Side-chain swaps in a nanobody against a DUF2188 domain

The target, a DUF2188 domain-containing protein from Actinomycetota: MSDTNTAKVAPRAHIRITYTGPVYPHWEIVGTYGEPELIEEFARRAYMRLMYVSLKDSQCRRNRERIKVDAENEGISLEWSPEEVERQPTA

The starting binder, a 125-residue nanobody: QVQLVESGGGLVQTGGSLRLSCAASGRTSSIIMSGWFRQAPGKEREFVSSIDWRSGSTFYANSVKGRFTISRDNAKNTVYLQMNSLKAEDTAVYYCAAFARLPGGSGEPRFTLYWGQGTQVTVSS

Here is the predicted structure of the unmutated complex.
Amino acid sequence: MSDTNTAKVAPRAHIRITYTGPVYPHWEIVGTYGEPELIEEFARRAYMRLMYVSLKDSQCRRNRERIKVDAENEGISLEWSPEEVERQPTA
Amino acid sequence: QVQLVESGGGLVQTGGSLRLSCAASGRTSSIIMSGWFRQAPGKEREFVSSIDWRSGSTFYANSVKGRFTISRDNAKNTVYLQMNSLKAEDTAVYYCAAFARLPGGSGEPRFTLYWGQGTQVTVSS
């Protein structure tokens, strides 16, 4: 009756993307485990999306969502720290 | 660590050209990608162009495609931004950035951005 044989596939890597403040660089990327080449290739793509974007809120959100989708498709556990970030008004 | 120094900014007339340079020093073998950003007064810093140090692939913001060209001199660890057909809207402080691997993380690869201090470009009519 119950699901007794459900197996979860372990992530191929874990990557943390951290907001570091309103002064550039805004983001730091760390691979905490997994194959170094996989981590570097993912970090390159994430950097591209974070660096190509207008900082307008809607475009930033779309690019973050695309990074999340890429991680899911590649079996990568992704930690976004903090999980939600809004653009803060300056002065 | 990586240090970046921009040069080549200045005052130029509309339609003119200017070439920016970004010299990298320190642990330059750790650089994965370099790029240019710009920030005009009262506006957010925006992406201009980037180049992948491994593949040589180049990328451009729509606003500069066809006018700006990014290139790299491997021997000098220097990235250039050739800016042609300049417009008043191109007036900004231009920043060089490098995305690089941090040292020492054998089990935990780390990546960060390094920034230069910026160079002013002013396009006047």

On the target, the site combines a helix face running from P36 to M51, a strand from H26 to T32, nearby R16, and loops around Y24 and Y52. The helix offers charges (E40, E41, R44) and hydrophobic surface (I39, A43, Y47, M48, M51), while the strand offers backbone hydrogen bonds.

Numbering is sequential along each chain, rather than by an antibody scheme. All structures and outcomes here come from a prediction model, with nothing measured in an assay. Each design is compared with the baseline, the best so far, beginning with the starting binder.

1. What follows from three CDR3 swaps, R to P at position 101, E to S at 108 and L to A at 113? Result: The design is inferior by the score. It gives up the side chains that form a salt bridge with target E40 and pack against target T32, Y47 and M51. The model finds no reliable pose, and the cost cannot be divided among the swaps.

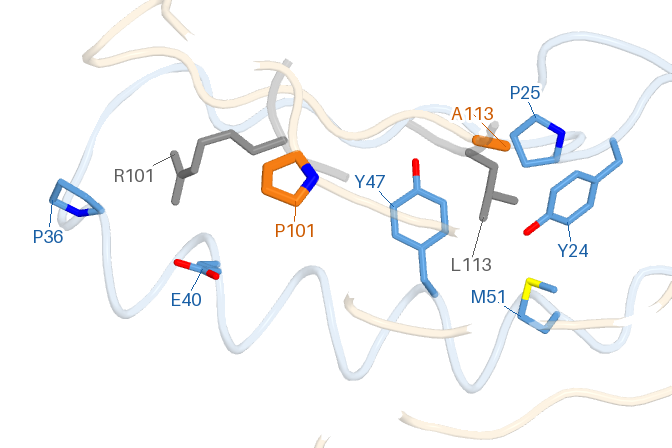
L113A and R101P near target E40, Y47 and M51, with old side chains gray, new ones orange and target residues blue. These views use one predicted model apiece and draw its polar contacts as dashes; some don't hold up in repeat predictions, and the text doesn't count them.

2. How does CDR3 take R to Q at position 110 with F to Y at 111? Result: The calculation disfavors the pair. Glutamine lacks the charge that pairs binder R110 with target E28, and tyrosine adds a hydroxyl to a ring lying among target I29, I39, E40 and A43. Either might matter, but the pose is too uncertain to tell.

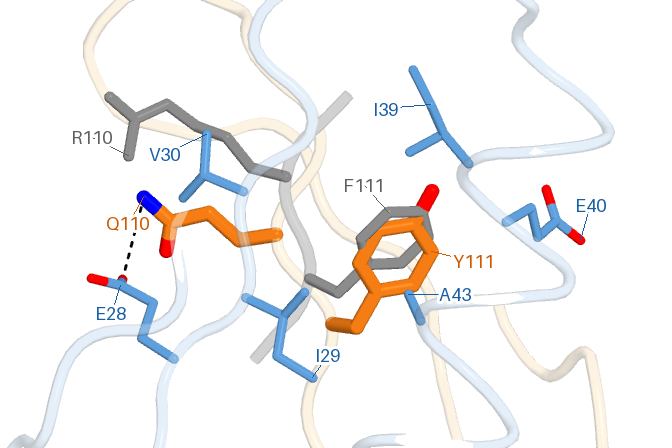
F111Y and R110Q with target E28, I29, I39 and A43.

3. What about F to W at position 111 and L to F at 113? Result: This design underperforms in silico. Both side chains grow, one beside target I29 and I39, the other beside Y47 and M51. Their combined bulk may be awkward, though there is no dependable pose to show a clash.

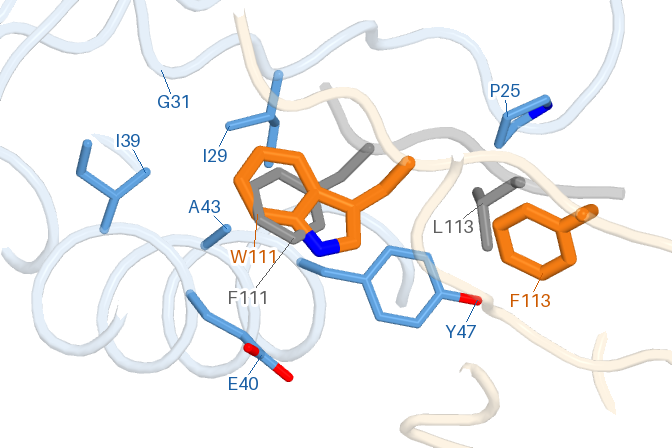
F111W and L113F with target I29, I39 and Y47.

4. Suppose we make F to R at position 59 in CDR2, P to F at 109 and R to L at 110? Result: The score is essentially unchanged, so the baseline stays. Binder R59 only grazes target M48. Binder F109 keeps the backbone hydrogen bond to target G31 but loses proline's packing on P36 and I39. Binder L110 trades the salt bridge with target E28 for packing, and removes a positive charge near R16. Gains and losses may cancel.

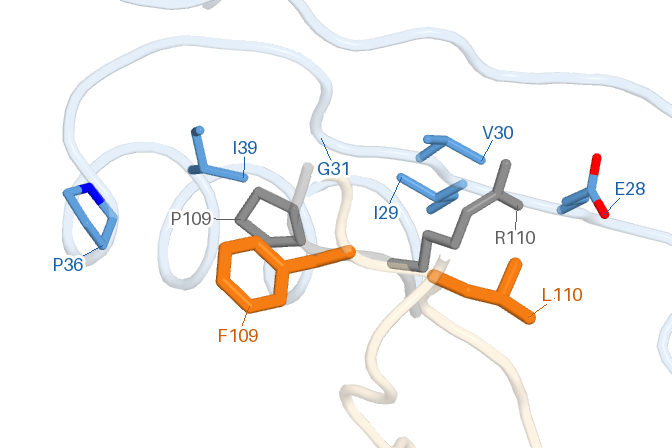
P109F and R110L with target E28, G31, P36 and I39.

5. How does R to E at position 54 in CDR2 fare with F to M at 111? Result: The design is expected to be a weaker binder. Binder R54 forms a salt bridge with target E41 while sitting near the like charge of R44, and glutamate would reverse both relationships. Methionine replaces a flat ring with a flexible chain. With no trustworthy pose, neither swap can be singled out.

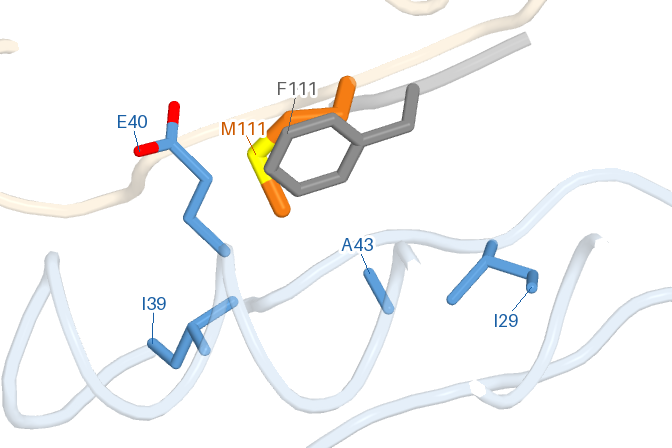
F111M with target I29, I39, E40 and A43.

6. And F to V at position 111 on its own? Result: The design is far inferior by the score. Binder F111 hydrogen-bonds through its backbone to target I29 and packs against I29, I39, E40 and A43. Valine is also hydrophobic, but probably too short to span strand and helix, and no convincing pose emerges.

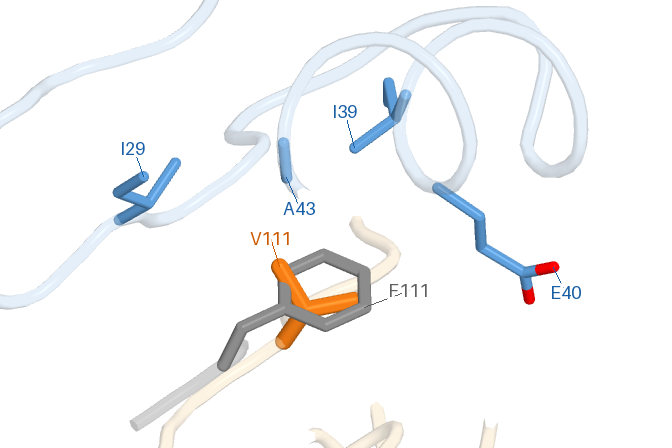
F111V with target I29, I39, E40 and A43.

7. What happens with I to V at position 32 in CDR1, R to Y at 54 and L to V at 113? Result: The combination is disfavored by the calculation. The valines shorten side chains that touch target E40 and R44, and Y47 and M51, respectively. Tyrosine cannot keep the salt bridge to target E41. The pose is unresolved, leaving all three as possible causes.

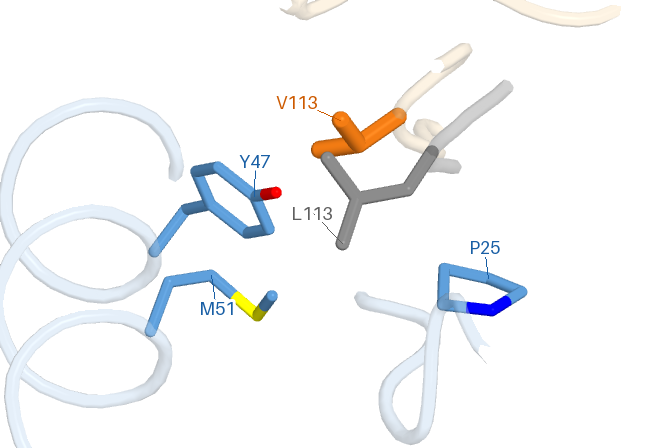
L113V with target P25, Y47 and M51.

8. Where do T to F at position 112 and L to Q at 113 take us? Result: The design underperforms badly in silico. Binder T112 has no consistent target contact to lose, whereas L113 rests on target Y47 and M51. A polar amide may suit that spot poorly, or the new ring may disturb CDR3. The model cannot place this binder confidently.

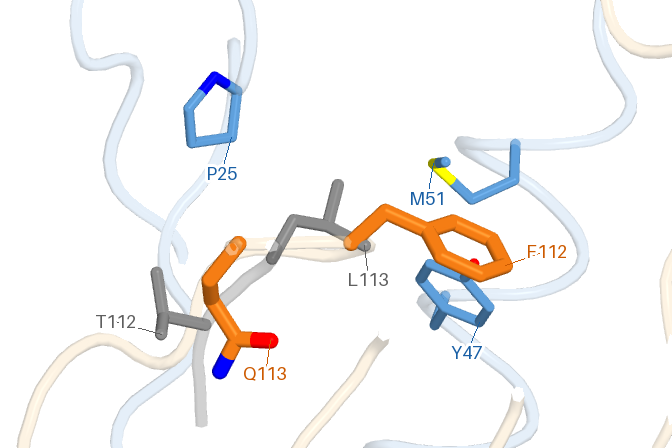
T112F and L113Q, laid onto the baseline's pose, with target P25, Y47 and M51.

9. What of R to W at position 54 with G to N at 107 in CDR3? Result: Weaker binding is predicted. Tryptophan removes the charge facing target E41. Binder G107 only brushes target G31, T32 and Y33, but glycine's flexibility may help the loop turn. Both explanations are tentative, since the pose is uncertain.

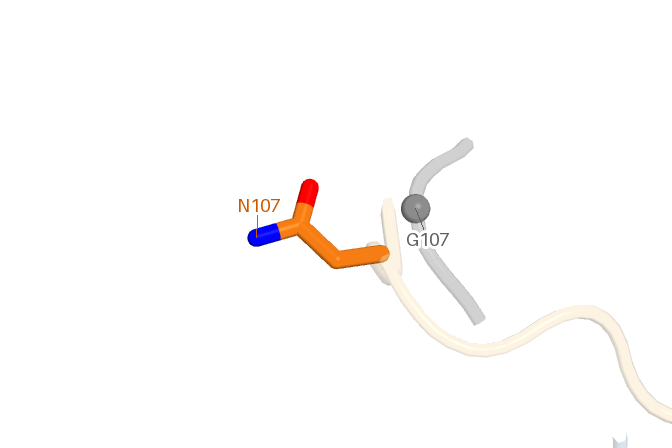
G107N, with no target residue close enough to be drawn.

10. How do I to W at position 32 and F to W at 111 fare together? Result: The modelled interface improves, and this design becomes the baseline. Each tryptophan keeps its predecessor's partners: target E40 and R44 for position 32, and I29, I39, E40 and A43 for 111. Binder R110 gains packing and T112 a hydrogen bond with target E28, while binder F99 loses target A43 and binder E108 loses target T32. Larger rings may cover more surface, but W111 also appears in the unsuccessful design 3, so neither swap earns the credit alone.

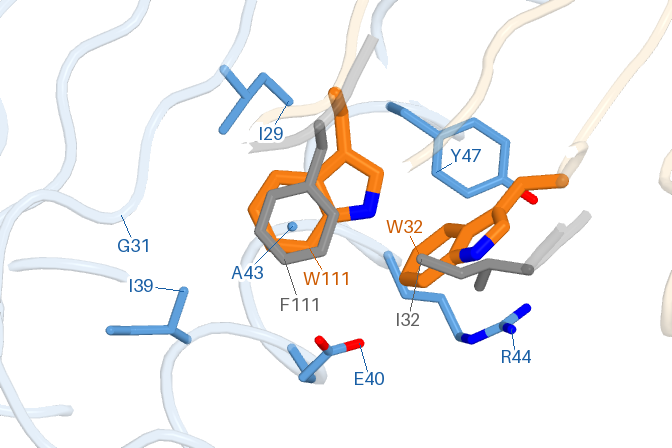
F111W and I32W with target I29, I39, E40 and R44.

11. What do S to D at position 50 and D to Y at 52 do in CDR2? Result: The calculation strongly disfavors them. Binder D52 loses the charge that pairs with target R44, and a new acid appears where S50 lightly touches target M51 and Y52. That largely nonpolar spot is probably a poor home for it, though no reliable pose confirms this.

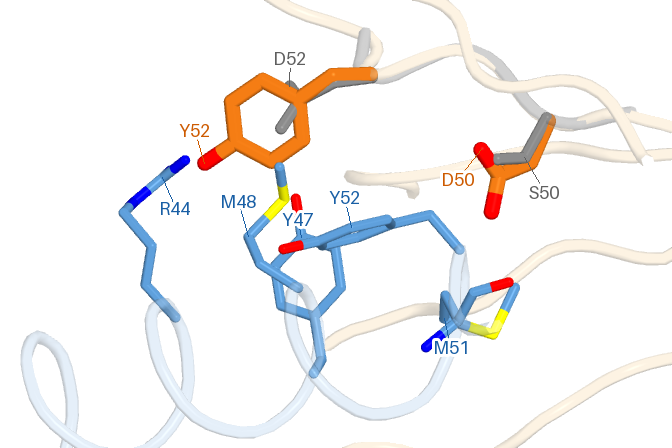
D52Y and S50D, laid onto the baseline's pose, with target R44, M51 and Y52.

12. Now what about P to V at position 109, W to F at 111 and L to D at 113? Result: The design is superior by the score, and all three swaps carry forward. The pose shifts. In the previous baseline, binder L113 only skims the target; D113 hydrogen-bonds to target H26, Y47 and the backbone of W27. Binder V109 keeps the backbone bond to target G31 and packs on P36 and I39. Binder F111 keeps its backbone bond to target I29 but packs only on E40 and A43. The new polar network is a plausible source of the gain, although the swaps are not separated.

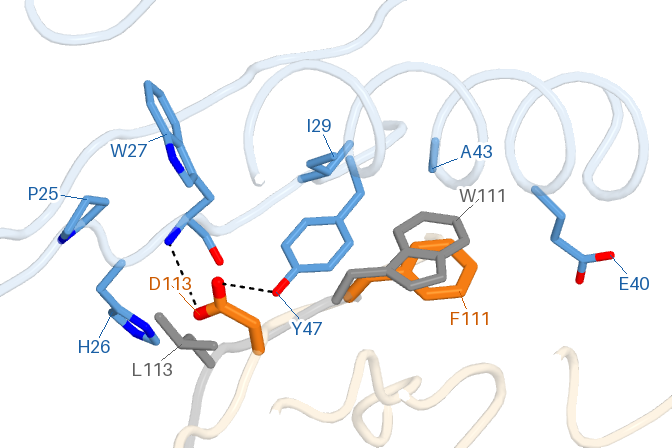
W111F and L113D with target H26, W27, I29 and Y47.

13. What comes of F to A at position 99 and R to G at 110, both in CDR3? Result: The modelled interface deteriorates sharply. Binder F99 packs on target I29, A43 and Y47, whereas alanine reaches only Y47. Binder G110 gives up arginine's packing on target V30 and makes only glancing contact with the strand. Removing both side chains probably leaves the loop poorly supported.

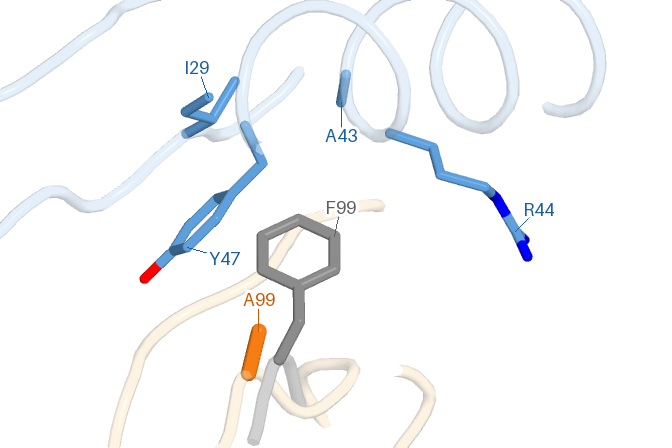
F99A with target I29, A43 and Y47.

14. What does F to Y at position 111 do by itself? Result: The design is expected to bind more weakly. Tyrosine keeps the backbone bond to target I29 and adds contacts with I29, I39 and Y47, but leaves E40. Meanwhile binder F99 loses target I29 and A43, and binder R101 loses its salt bridge to target E40. One hydroxyl seems to unsettle the neighbors, so more contacts at one position need not help overall.

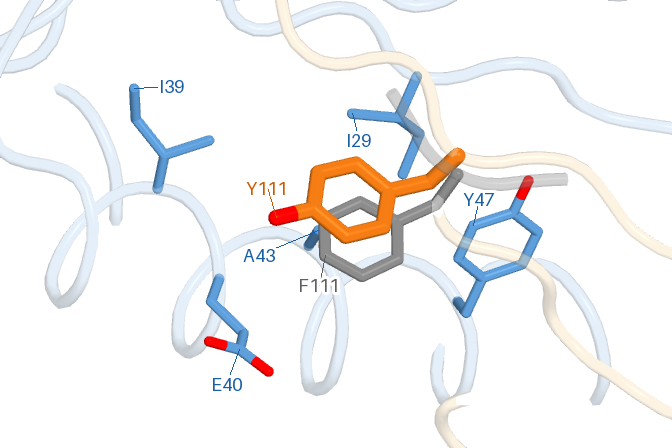
F111Y with target I29, I39, E40 and Y47.

15. How about F to P at position 99 with D to A at 113? Result: The calculation disfavors this design by a wide margin. Binder P99 retains target Y47 but loses I29 and A43. Binder A113 loses the hydrogen bonds to target H26, W27 and Y47. Hydrophobic packing and polar anchoring go together, and both losses probably contribute.

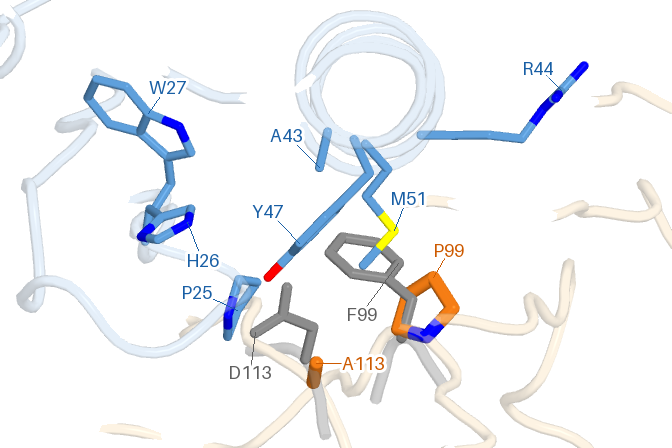
D113A and F99P with target H26, W27, A43 and Y47.

16. What follows from F to M at position 59, F to Y at 111 and D to H at 113? Result: The design underperforms in silico. Neither residue at binder position 59 holds a steady target contact here. Binder Y111 again reaches target Y47, while H113 replaces aspartate's hydrogen bonds with packing on target P25. Tyrosine is already unfavorable alone, so histidine's own cost is unclear.

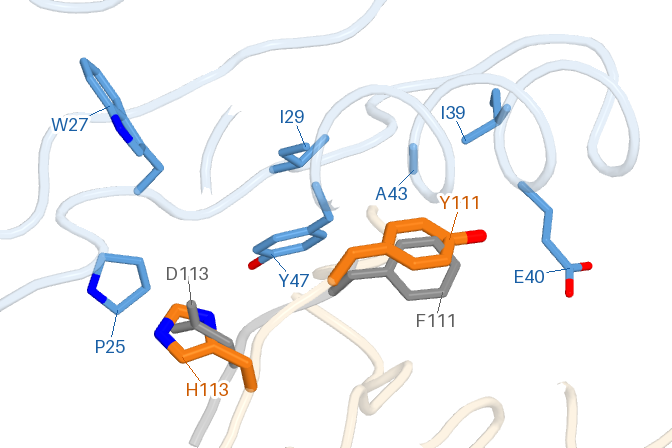
F111Y and D113H with target P25, W27, I29 and Y47.

17. And F to S at position 99 alone? Result: The modelled interface deteriorates. Like alanine and proline, serine touches target Y47 but misses I29 and A43. This isolated swap suggests that the phenylalanine ring matters because it fills the space between the target's strand and helix.

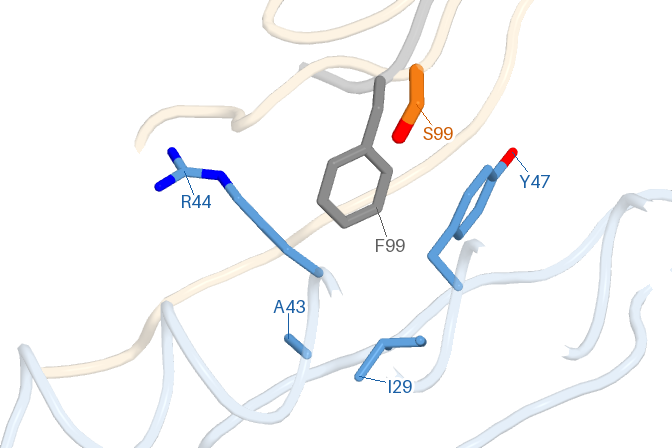
F99S with target I29, A43 and Y47.

18. What does W to L at position 32 bring? Result: The design is expected to be a stronger binder and becomes the baseline. Binder W32 packs only on target E40 at this stage. Leucine packs on both E40 and R44 and adds a hydrogen bond with R44 involving the backbone. Binder F111 also regains packing on target I29 and I39. The smaller side chain probably lets the binder settle better against the helix.

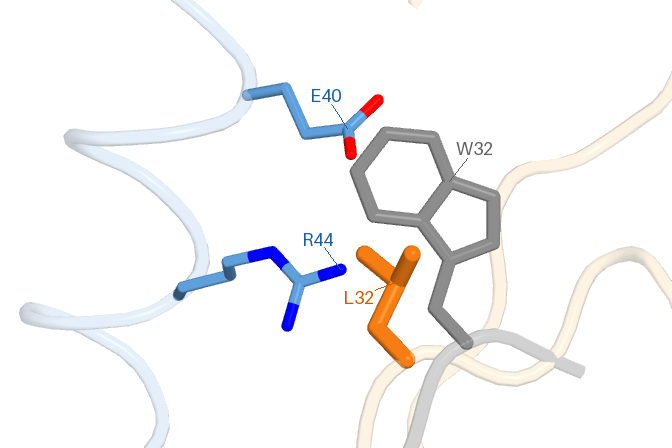
W32L with target E40 and R44.

19. What happens with L to W at position 32, E to N at 108 and T to D at 112? Result: The design is far inferior by the score. The pose shifts, and binder W32 lies on target R44 and Y47, away from E40. Binder N108 loses glutamate's packing on target V30 and T32. Binder D112 trades threonine's hydrogen bond to the target W27 backbone for one with Y47, and binder F99 loses target I29 and A43. Tryptophan already trails leucine on its own, but the other swaps may add to the loss.

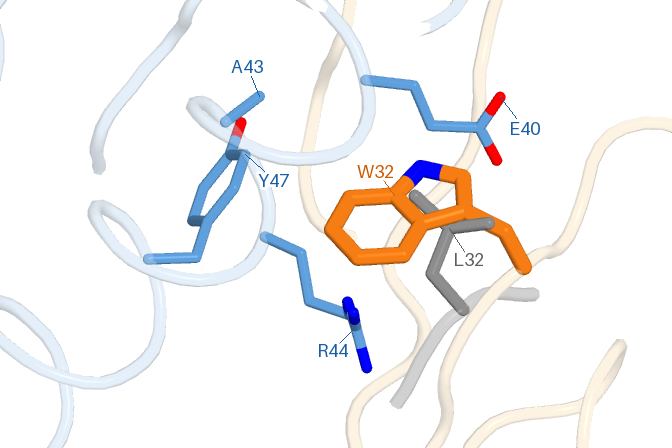
L32W with target E40, R44 and Y47.

The best overall is design 18: QVQLVESGGGLVQTGGSLRLSCAASGRTSSILMSGWFRQAPGKEREFVSSIDWRSGSTFYANSVKGRFTISRDNAKNTVYLQMNSLKAEDTAVYYCAAFARLPGGSGEVRFTDYWGQGTQVTVSS

It differs from the start by I to L at position 32, P to V at 109 and L to D at 113. It is far superior by the score, and its interface is predicted with confidence.

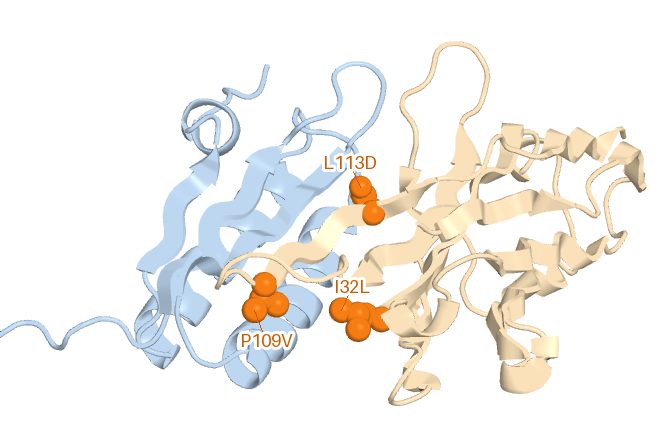
The final complex, with the target pale blue, the binder pale orange and side chains that differ from the start as orange spheres.

What does this target want from a binder? The predictions favor a CDR3 that pairs with the target's strand, with backbone bonds from binder positions 109, 111 and 113 to target G31, I29 and W27. They favor phenylalanine at binder positions 99 and 111, bridging target I29 and the helix around A43. At 32, leucine against target E40 and R44 is preferred to tryptophan. Valine at 109, on target P36 and I39, and aspartate at 113, bonded to target H26 and Y47, are favored as part of a joint change.

Around this core, the best model keeps salt bridges from binder D52, R54, R101 and R110 to target R44, E41, E40 and E28, respectively, although none is tested alone and the last can go in one combination without a net cost. Binder M33, F37 and F47 cover target M51.

The predictions argue against small residues at 99, and against valine or tyrosine at 111, where tryptophan's outcome depends on the accompanying swaps. They also disfavor the combinations that remove the charge at 52 or 54 or the hydrogen bonds at 113.